Engineer: The site on this bacterial tRNA/rRNA methyltransferase mixes charged side chains with aromatic rings, prolines and exposed loop backbone. A binder has to cover the nonpolar parts while compensating the polar groups for the water they lose.

The target is: MAPLSKNKIKYIHSLEQKKIRKEERVFLAEGPKLVGDLLEYFPCRFLAATSLWLQSHPNIYAGEIAEVSQEELSRASLLKTPQQVLAILEQPQYTLTPDIARHSLCLALDDVQDPGNLGTIIRLADWFGIEDIICSQNTVDVYNPKTVQATMGGIARVRVHYTSLPDFIRSQGKEIPVFGTFLDGQNMYEQPLAANGLIVMGNEGNGIGKEVEALINRKLYIPNYPQGQETSESLNVAIATAVICAEFRRQAAWK

The starting minibinder, 64 residues long, is: MVTRRAEWAEVRDPRDGRFYQAAVHFRYDDDRGAYLPQYVYVRRPRRYRPRPLDDGYFEAVPLR

Here is the predicted structure of the unmutated complex.
Amino acid sequence: MAPLSKNKIKYIHSLEQKKIRKEERVFLAEGPKLVGDLLEYFPCRFLAATSLWLQSHPNIYAGEIAEVSQEELSRASLLKTPQQVLAILEQPQYTLTPDIARHSLCLALDDVQDPGNLGTIIRLADWFGIEDIICSQNTVDVYNPKTVQATMGGIARVRVHYTSLPDFIRSQGKEIPVFGTFLDGQNMYEQPLAANGLIVMGNEGNGIGKEVEALINRKLYIPNYPQGQETSESLNVAIATAVICAEFRRQAAWK
Amino acid sequence: MVTRRAEWAEVRDPRDGRFYQAAVHFRYDDDRGAYLPQYVYVRRPRRYRPRPLDDGYFEAVPLR
């Protein structure tokens, strides 16, 4: 086992940059539970850990393992409170098949900018059995180190794809239900929902973009209480996603 | 000698018959002189036994 070199530390720090993560096809994860979980789902190129962590994980494998002191980990860590293990894991190259929304319920995210919102949406997708999220190219990078930490392992069970969202929706054919939330939509609780299709959620401030909105064939709204009472604020996008997914799955399970 | 490794492979999920990219875990088997597949998580949290198909493809079968 080799100690952390200055060059390795510099490389780890460079993974804060999206360009480097994309070119290298890797991402960084830190923390004893998170890394232990992710090693089951992602090949690992490099792992640095304390002796204690390695002793409790004798069956792990990485392309390179460094047994290091906590001080050495602190120099390499991107976290404010360094943890006892960090790993450089390989990004998957998921294939986004054109028929995926025919066979399952997927989320589509149009310009979701906040890493916290994306992390919460990934955890919600996992909770509600949504295995695929299709993101616009300008949606925040799921492999941003802060986002990876925030998924709490959900990144291993939910596939996140980046594509031209309008082109993807057009490719689905007219029979695929494409849902979105709008103030002029139909009351969500009064509509029969589907076991497949796309649920489109939009930008935190601007909502669903004009080009994507034109492709939505099922407009819904989440009623406020009392219904019709004026409000100046929409729901946070992650909260709205949770409410919508809950109703889709309630109808599938208890209708 | 490295006794374990994990590699990306295309793995057929028995629940829908479709292939998904998943990390297959291998262990070196001294008796056979080869790395043999041990387990894979193909989608949801259930662990499967990877059975080789053609050239870098696997089928996920239930554990025995």
């Amino acid at each position: 086992m080799a100690p952390l070199s200055k060059n390795k530390i510099k490389y780890i720090h460079s993974l804060e940059q999206k360009k480097i993560r994309k070119e290298e096809r890797v991402f960084l994860a830190e923390g004893p539970k998170l890394v232990g979980d992710l090693l089951e789902y992602f090949p690992c190129r490099f792992l640095a850990a304390t002796s204690l962590w390695l002793q409790s994980h004798p069956n792990i494998y990485a392309g390179e393992i460094a047994e290091v002191s906590q001080e050495e980990l602190s120099r390499a860590s991107l976290l404010k409170t360094p943890q006892q293990v960090l790993a450089i894991l390989e990004q998957p190259q998921y294939t986004l098949t054109p028929d995926i929304a025919r066979h399952s319920l997927c989320l589509a995210l149009d310009d979701v900018q906040d890493p916290g919102n994306l992390g919460t949406i990934i955890r919600l997708a996992d909770w509600f059995g949504i295995e695929d999220i299709i993101c616009s190219q300008n949606t925040v990078d799921v492999y941003n180190p802060k986002t990876v930490q925030a998924t709490m392992g959900g990144i291993a069970r939910v596939r996140v794809h980046y594509t031209s969202l309008p082109d993807f929706i057009r490719s689905q054919g007219k029979e695929i239900p494409v849902f979105g939330t709008f103030l002029d939509g139909q009351n969500m609780y009064e509509q029969p929902l589907a076991a497949n299709g796309l649920i489109v959620m939009g930008n935190e401030g601007n909502g669903i973009g004009k080009e994507v909105e034109a492709l939505i064939n099922r407009k819904l709204y989440i009623p406020n209480y009392p219904q019709g009472q004026e409000t100046s604020e929409s729901l946070n996008v992650a909260i709205a996603t949770a409410v919508i997914c809950a109703e889709f799955r309630r109808q599938a399970a208890w209708k | 000698m490295v006794t374990r490794r994990a590699e990306w492979a295309e793995v057929r999920d028995p629940r829908d018959g479709r292939f998904y990219q998943a990390a297959v875990h291998f262990r070196y088997d001294d008796d056979r002189g080869a790395y043999l597949p041990q387990y894979v998580y193909v989608r949801r949290p259930r662990r499967y036994r990877p059975r080789p198909l053609d050239d870098g493809y696997f089928e996920a079968v239930p554990l025995r």

How do they meet?

Analyst: Mostly through the binder's strands, with help from its loops. Every structure and binding outcome here is computed, and none is measured. Each variant is compared with the parent, the best design so far.

Engineer: What does R18Y, in the binder's second strand, do?

Analyst: It ranks lower. The arginine forms a salt bridge with target D99, which neutral tyrosine cannot reproduce. That may explain the loss, but the variant has no reliable bound structure to inspect.

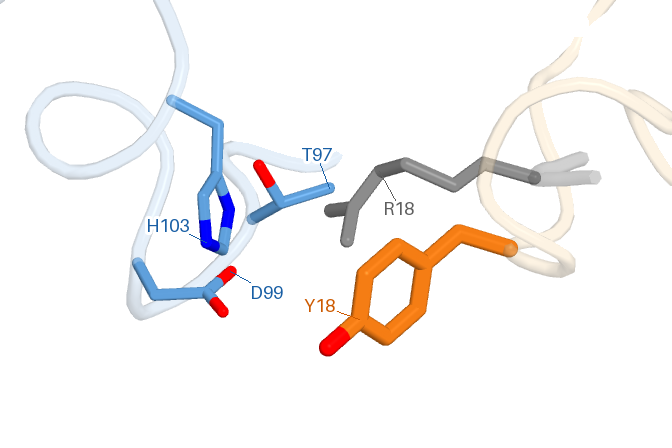
R18Y is shown with target T97, D99 and H103, with the old side chain gray, the new one orange and target residues blue. Each close-up shows one of several predicted models, with close polar atoms joined by dashes; the discussion ignores those that don't recur across predictions.

Engineer: And Q21R, on the same strand?

Analyst: Predicted affinity is lower. Glutamine rests against target P92 and hydrogen-bonds to the backbone of Q93. A longer, charged side chain may fit there poorly, though its placement is uncertain.

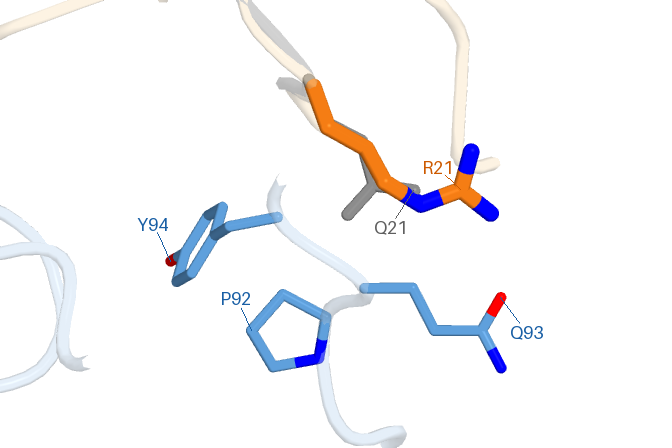
Q21R is shown beside target P92, Q93 and Y94.

Engineer: How does Y41R, in the third strand, fare?

Analyst: It brings a large predicted gain and becomes the parent. The binder's tyrosine lies against E40 and the target's own Y41. Arginine keeps both contacts and adds salt bridges to target D37 and E40, so matching this acidic patch is the likely benefit. Elsewhere, binder R15 gains a salt bridge to target E131, while binder R44 loses one to D126.

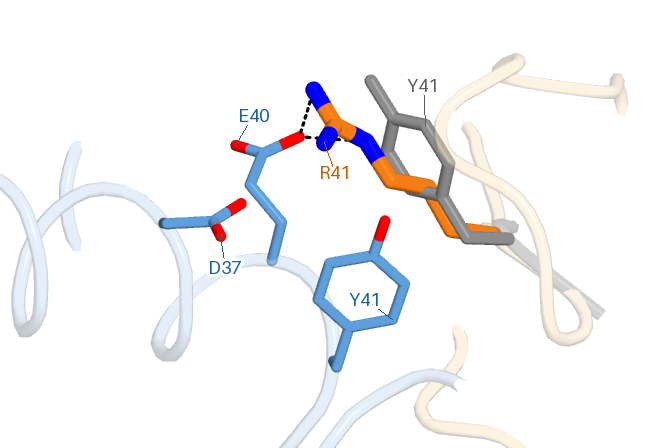
Binder Y41R appears with target D37, E40 and Y41.

Engineer: What about R43W, in the loop after that strand?

Analyst: It ranks far lower. Arginine pairs with target E131, despite the nearby positive charge of target R159. Tryptophan instead lies against target Y94, A156 and R157, and binder Q21 and A23 lose some packing. The new surface contact apparently cannot make up for the charge pair.

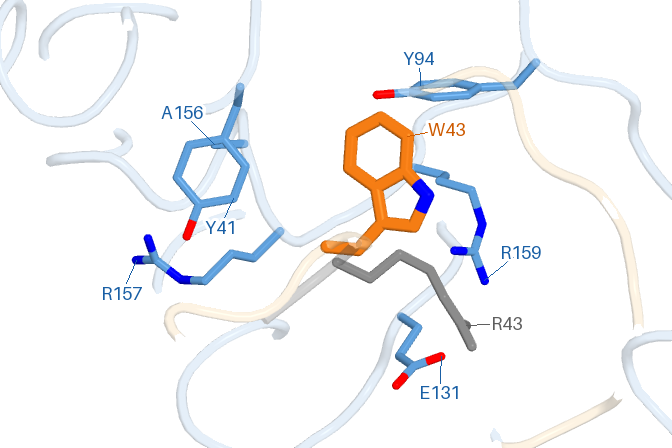
R43W is shown among target Y94, E131, A156, R157 and R159.

Engineer: Suppose A6L+A23G+R43N changes the first strand, second strand and loop together.

Analyst: The predicted loss is large, with no dependable pose. Binder A6 only grazes the target, whereas A23 nestles against target Y41, F42 and P43. Leucine adds bulk, glycine removes that nestled methyl group, and asparagine removes the charge facing target E131. Their effects cannot be separated.

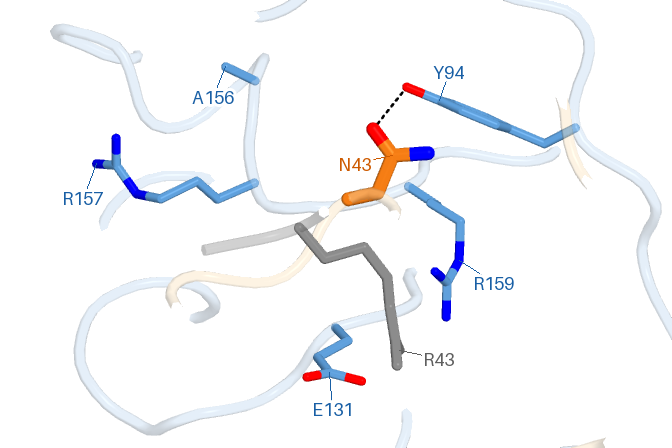
R43N appears with target Y94, E131, A156, R157 and R159.

Engineer: And R4Y+A23F+R41N, across the first three strands?

Analyst: That underperforms badly in silico, and its bound arrangement is unclear. In the parent, binder R4 hydrogen-bonds to target N59, and binder R41 pairs with D37 and E40. Removing those arginines could hurt, as could forcing a phenyl ring into alanine's space.

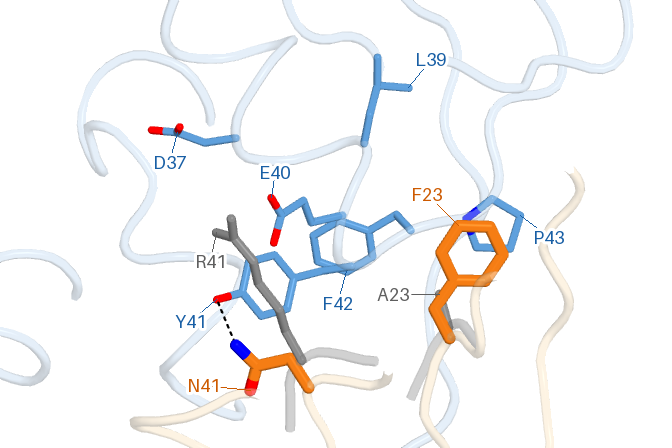
A23F and R41N are shown with target D37, E40, Y41, F42 and P43.

Engineer: What comes of V2T+V42L+Y57R?

Analyst: Predicted affinity is higher, and all three substitutions enter the parent. In the binder's N-terminal loop, valine leans on target Y61, which the more polar threonine only brushes. Binder positions 42 and 57, in the third and fifth strands, have no persistent target contact before or after. Binder R43 gains packing against target E131, but binder Y39 and R44 lose polar contacts. These shifts do not readily explain the gain.

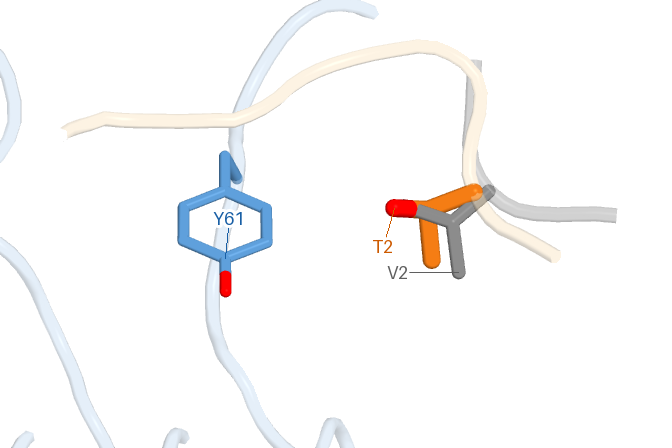
V2T is shown beside target Y61.

Engineer: How about P45G, in the fourth strand?

Analyst: It outperforms the parent in silico and replaces it. Both proline and glycine merely skim target Y41. Farther away, binder T2 gains a hydrogen bond to the target's A62 backbone and contact with I65, and binder R4 reaches target I60. Some contacts go, including binder R18's salt bridge to D99. Removing proline's backbone constraint may let the binder settle differently.

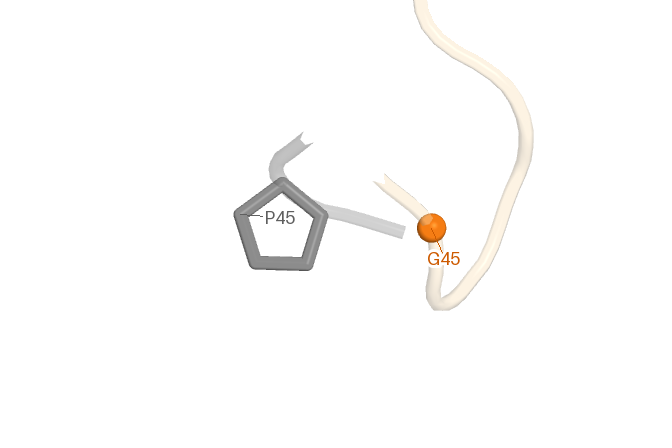
P45G is shown with the old binder laid onto the new pose and no target residue near enough to draw.

Engineer: What happens with R43D?

Analyst: It is predicted to diminish binding sharply. Aspartate puts a negative charge beside target E131, probably turning attraction into repulsion. It makes a backbone hydrogen bond to target Y41, but arginine's packing against target R157 and R159 disappears, as do binder T2's contacts.

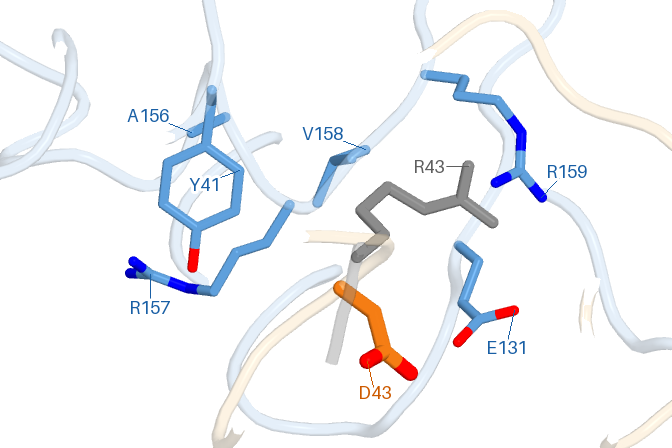
R43D appears with target Y41, E131, R157 and R159.

Engineer: And A6S+H25Y+Q38D, in the first three strands?

Analyst: It ranks far lower. Serine keeps alanine's contact with target P43. Histidine hydrogen-bonds to the target backbone at L39, and tyrosine extends that through F42. Aspartate hydrogen-bonds to target Y61, which glutamine hardly reaches. However, binder T2 and R4 lose their bonds to target A62. The new bonds may not repay that loss and the cost of burying polar groups, though no single substitution can be blamed.

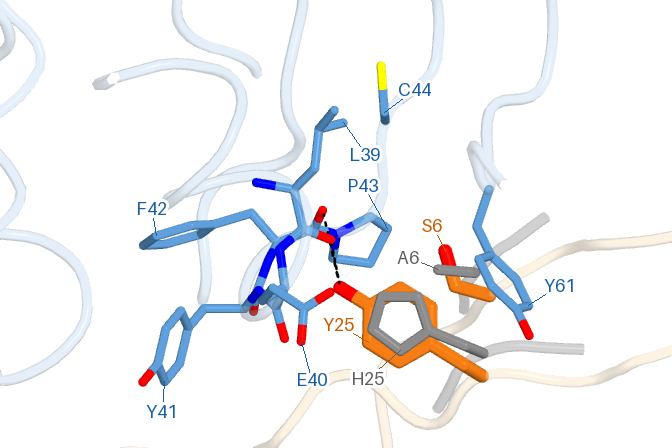
H25Y and A6S are shown with target L39, E40, Y41, F42, P43 and Y61.

Engineer: What does A23I do alone?

Analyst: Predicted affinity is much lower. Isoleucine retains alanine's contacts with target Y41, F42 and P43 and adds E40, yet the binder's N-terminal end loses contacts with target I60, A62 and I65. The branched side chain plausibly nudges the sheet out of position.

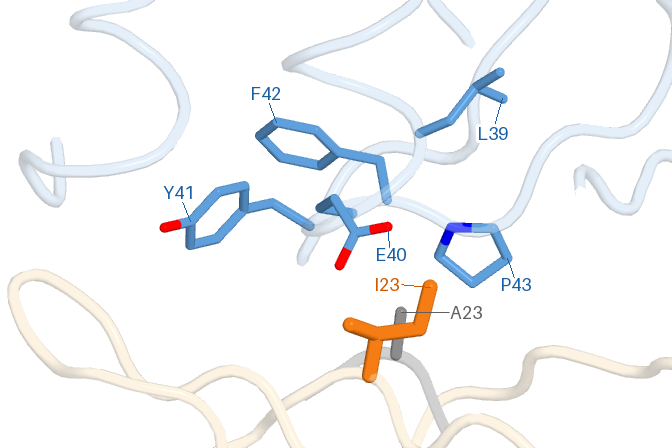
A23I is shown against target L39, E40, Y41, F42 and P43.

Engineer: How does T2Y compare?

Analyst: It gives a predicted loss. Tyrosine lies along target G63, E64 and I65 and hydrogen-bonds to the I65 backbone, giving up threonine's bond to A62. The compact threonine arrangement may suit this edge better.

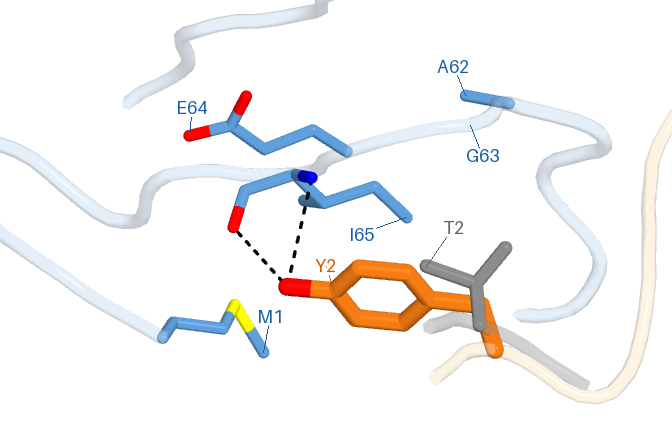
T2Y appears beside target A62, G63, E64 and I65.

Engineer: What about T2Q+Q21H+R43L?

Analyst: That underperforms by a wide margin in silico. Glutamine keeps the bond to target A62 but trades I65 for Y61, and histidine preserves the contacts with target P92 and Q93. Leucine touches target E131, R157 and R159 without a salt bridge, while binder R4 loses packing and its backbone bond. The missing charge is a plausible contributor, though it is not isolated here.

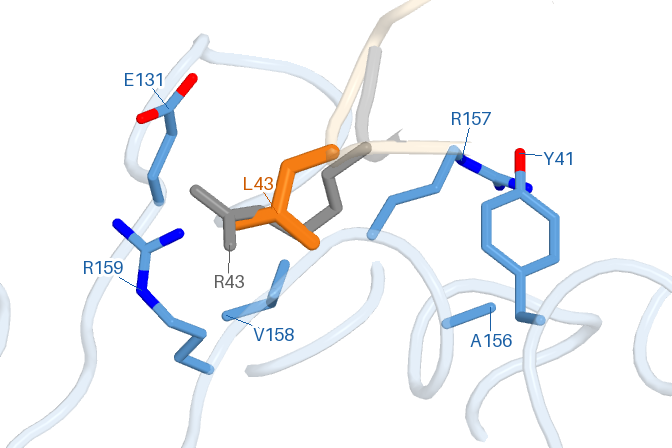
R43L is shown with target Y41, E131, R157 and R159.

Engineer: And R44W, in the same loop as position 43?

Analyst: A large predicted loss follows. Arginine engages target D126 through a salt bridge, packing and a hydrogen bond to its backbone. Tryptophan retains only the contact with target E131, and binder T2 loses its hold too. This acidic spot seems to favor a flexible, positive hydrogen-bond donor.

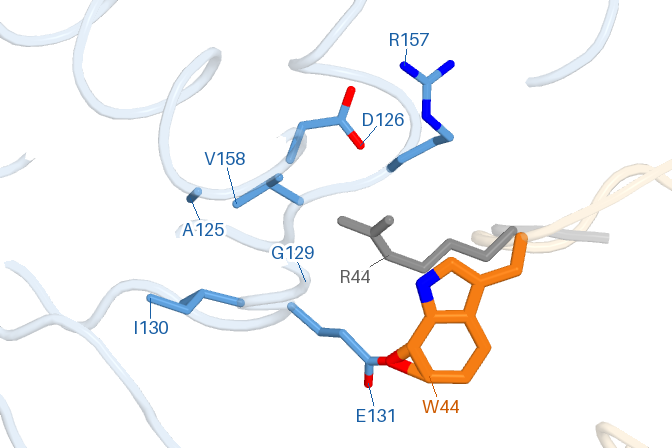
R44W appears among target D126, G129, I130 and E131.

Engineer: What is the effect of R4S, in the first strand?

Analyst: It ranks lower. Serine keeps the contact with target Y61 and the backbone-to-backbone bond with A62, but loses arginine's hydrogen bond to N59 and packing against N59 and I60. It is probably too short to span that target loop.

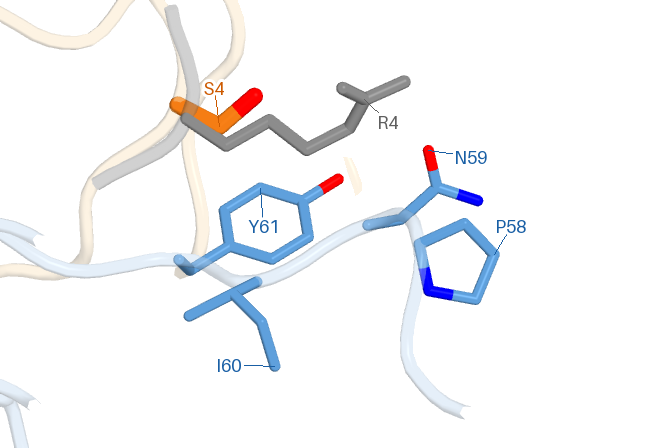
R4S is shown beside target P58, N59, I60 and Y61.

Engineer: Which design ranks highest overall?

Analyst: The one carrying V2T+Y41R+V42L+P45G+Y57R. Its predicted affinity is far higher than the start's, and its interface is modelled with confidence.

Its sequence is: MTTRRAEWAEVRDPRDGRFYQAAVHFRYDDDRGAYLPQYVRLRRGRRYRPRPLDDGRFEAVPLR

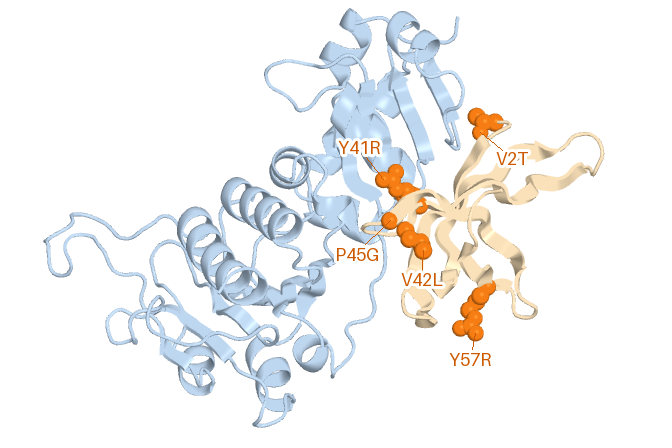
The whole final complex shows the target in pale blue and the binder in pale orange, with side chains that differ from the start as orange spheres.

Engineer: So what does this target want from a binder?

Analyst: The predictions favor arginines facing its acids: binder R41 at target E40, R43 at E131 and R44 at D126. They also favor a small alanine at binder position 23 against target Y41, F42 and P43, glutamine at 21 beside target P92 and Q93, and compact T2 with long R4 along the target's N59 to I65 stretch. Glycine is preferred to proline at binder position 45.

In the model, binder W8 covers target F42, P43 and P92, while binder H25, Y39 and R47 surround target E40, though no variant tests any of these alone.

The predictions argue against replacing the interface arginines with aromatic, short or acidic residues, and against adding bulk at binder positions 2 and 23. They favor keeping the charge pairs and N-terminal contacts together over collecting extra contacts in one spot.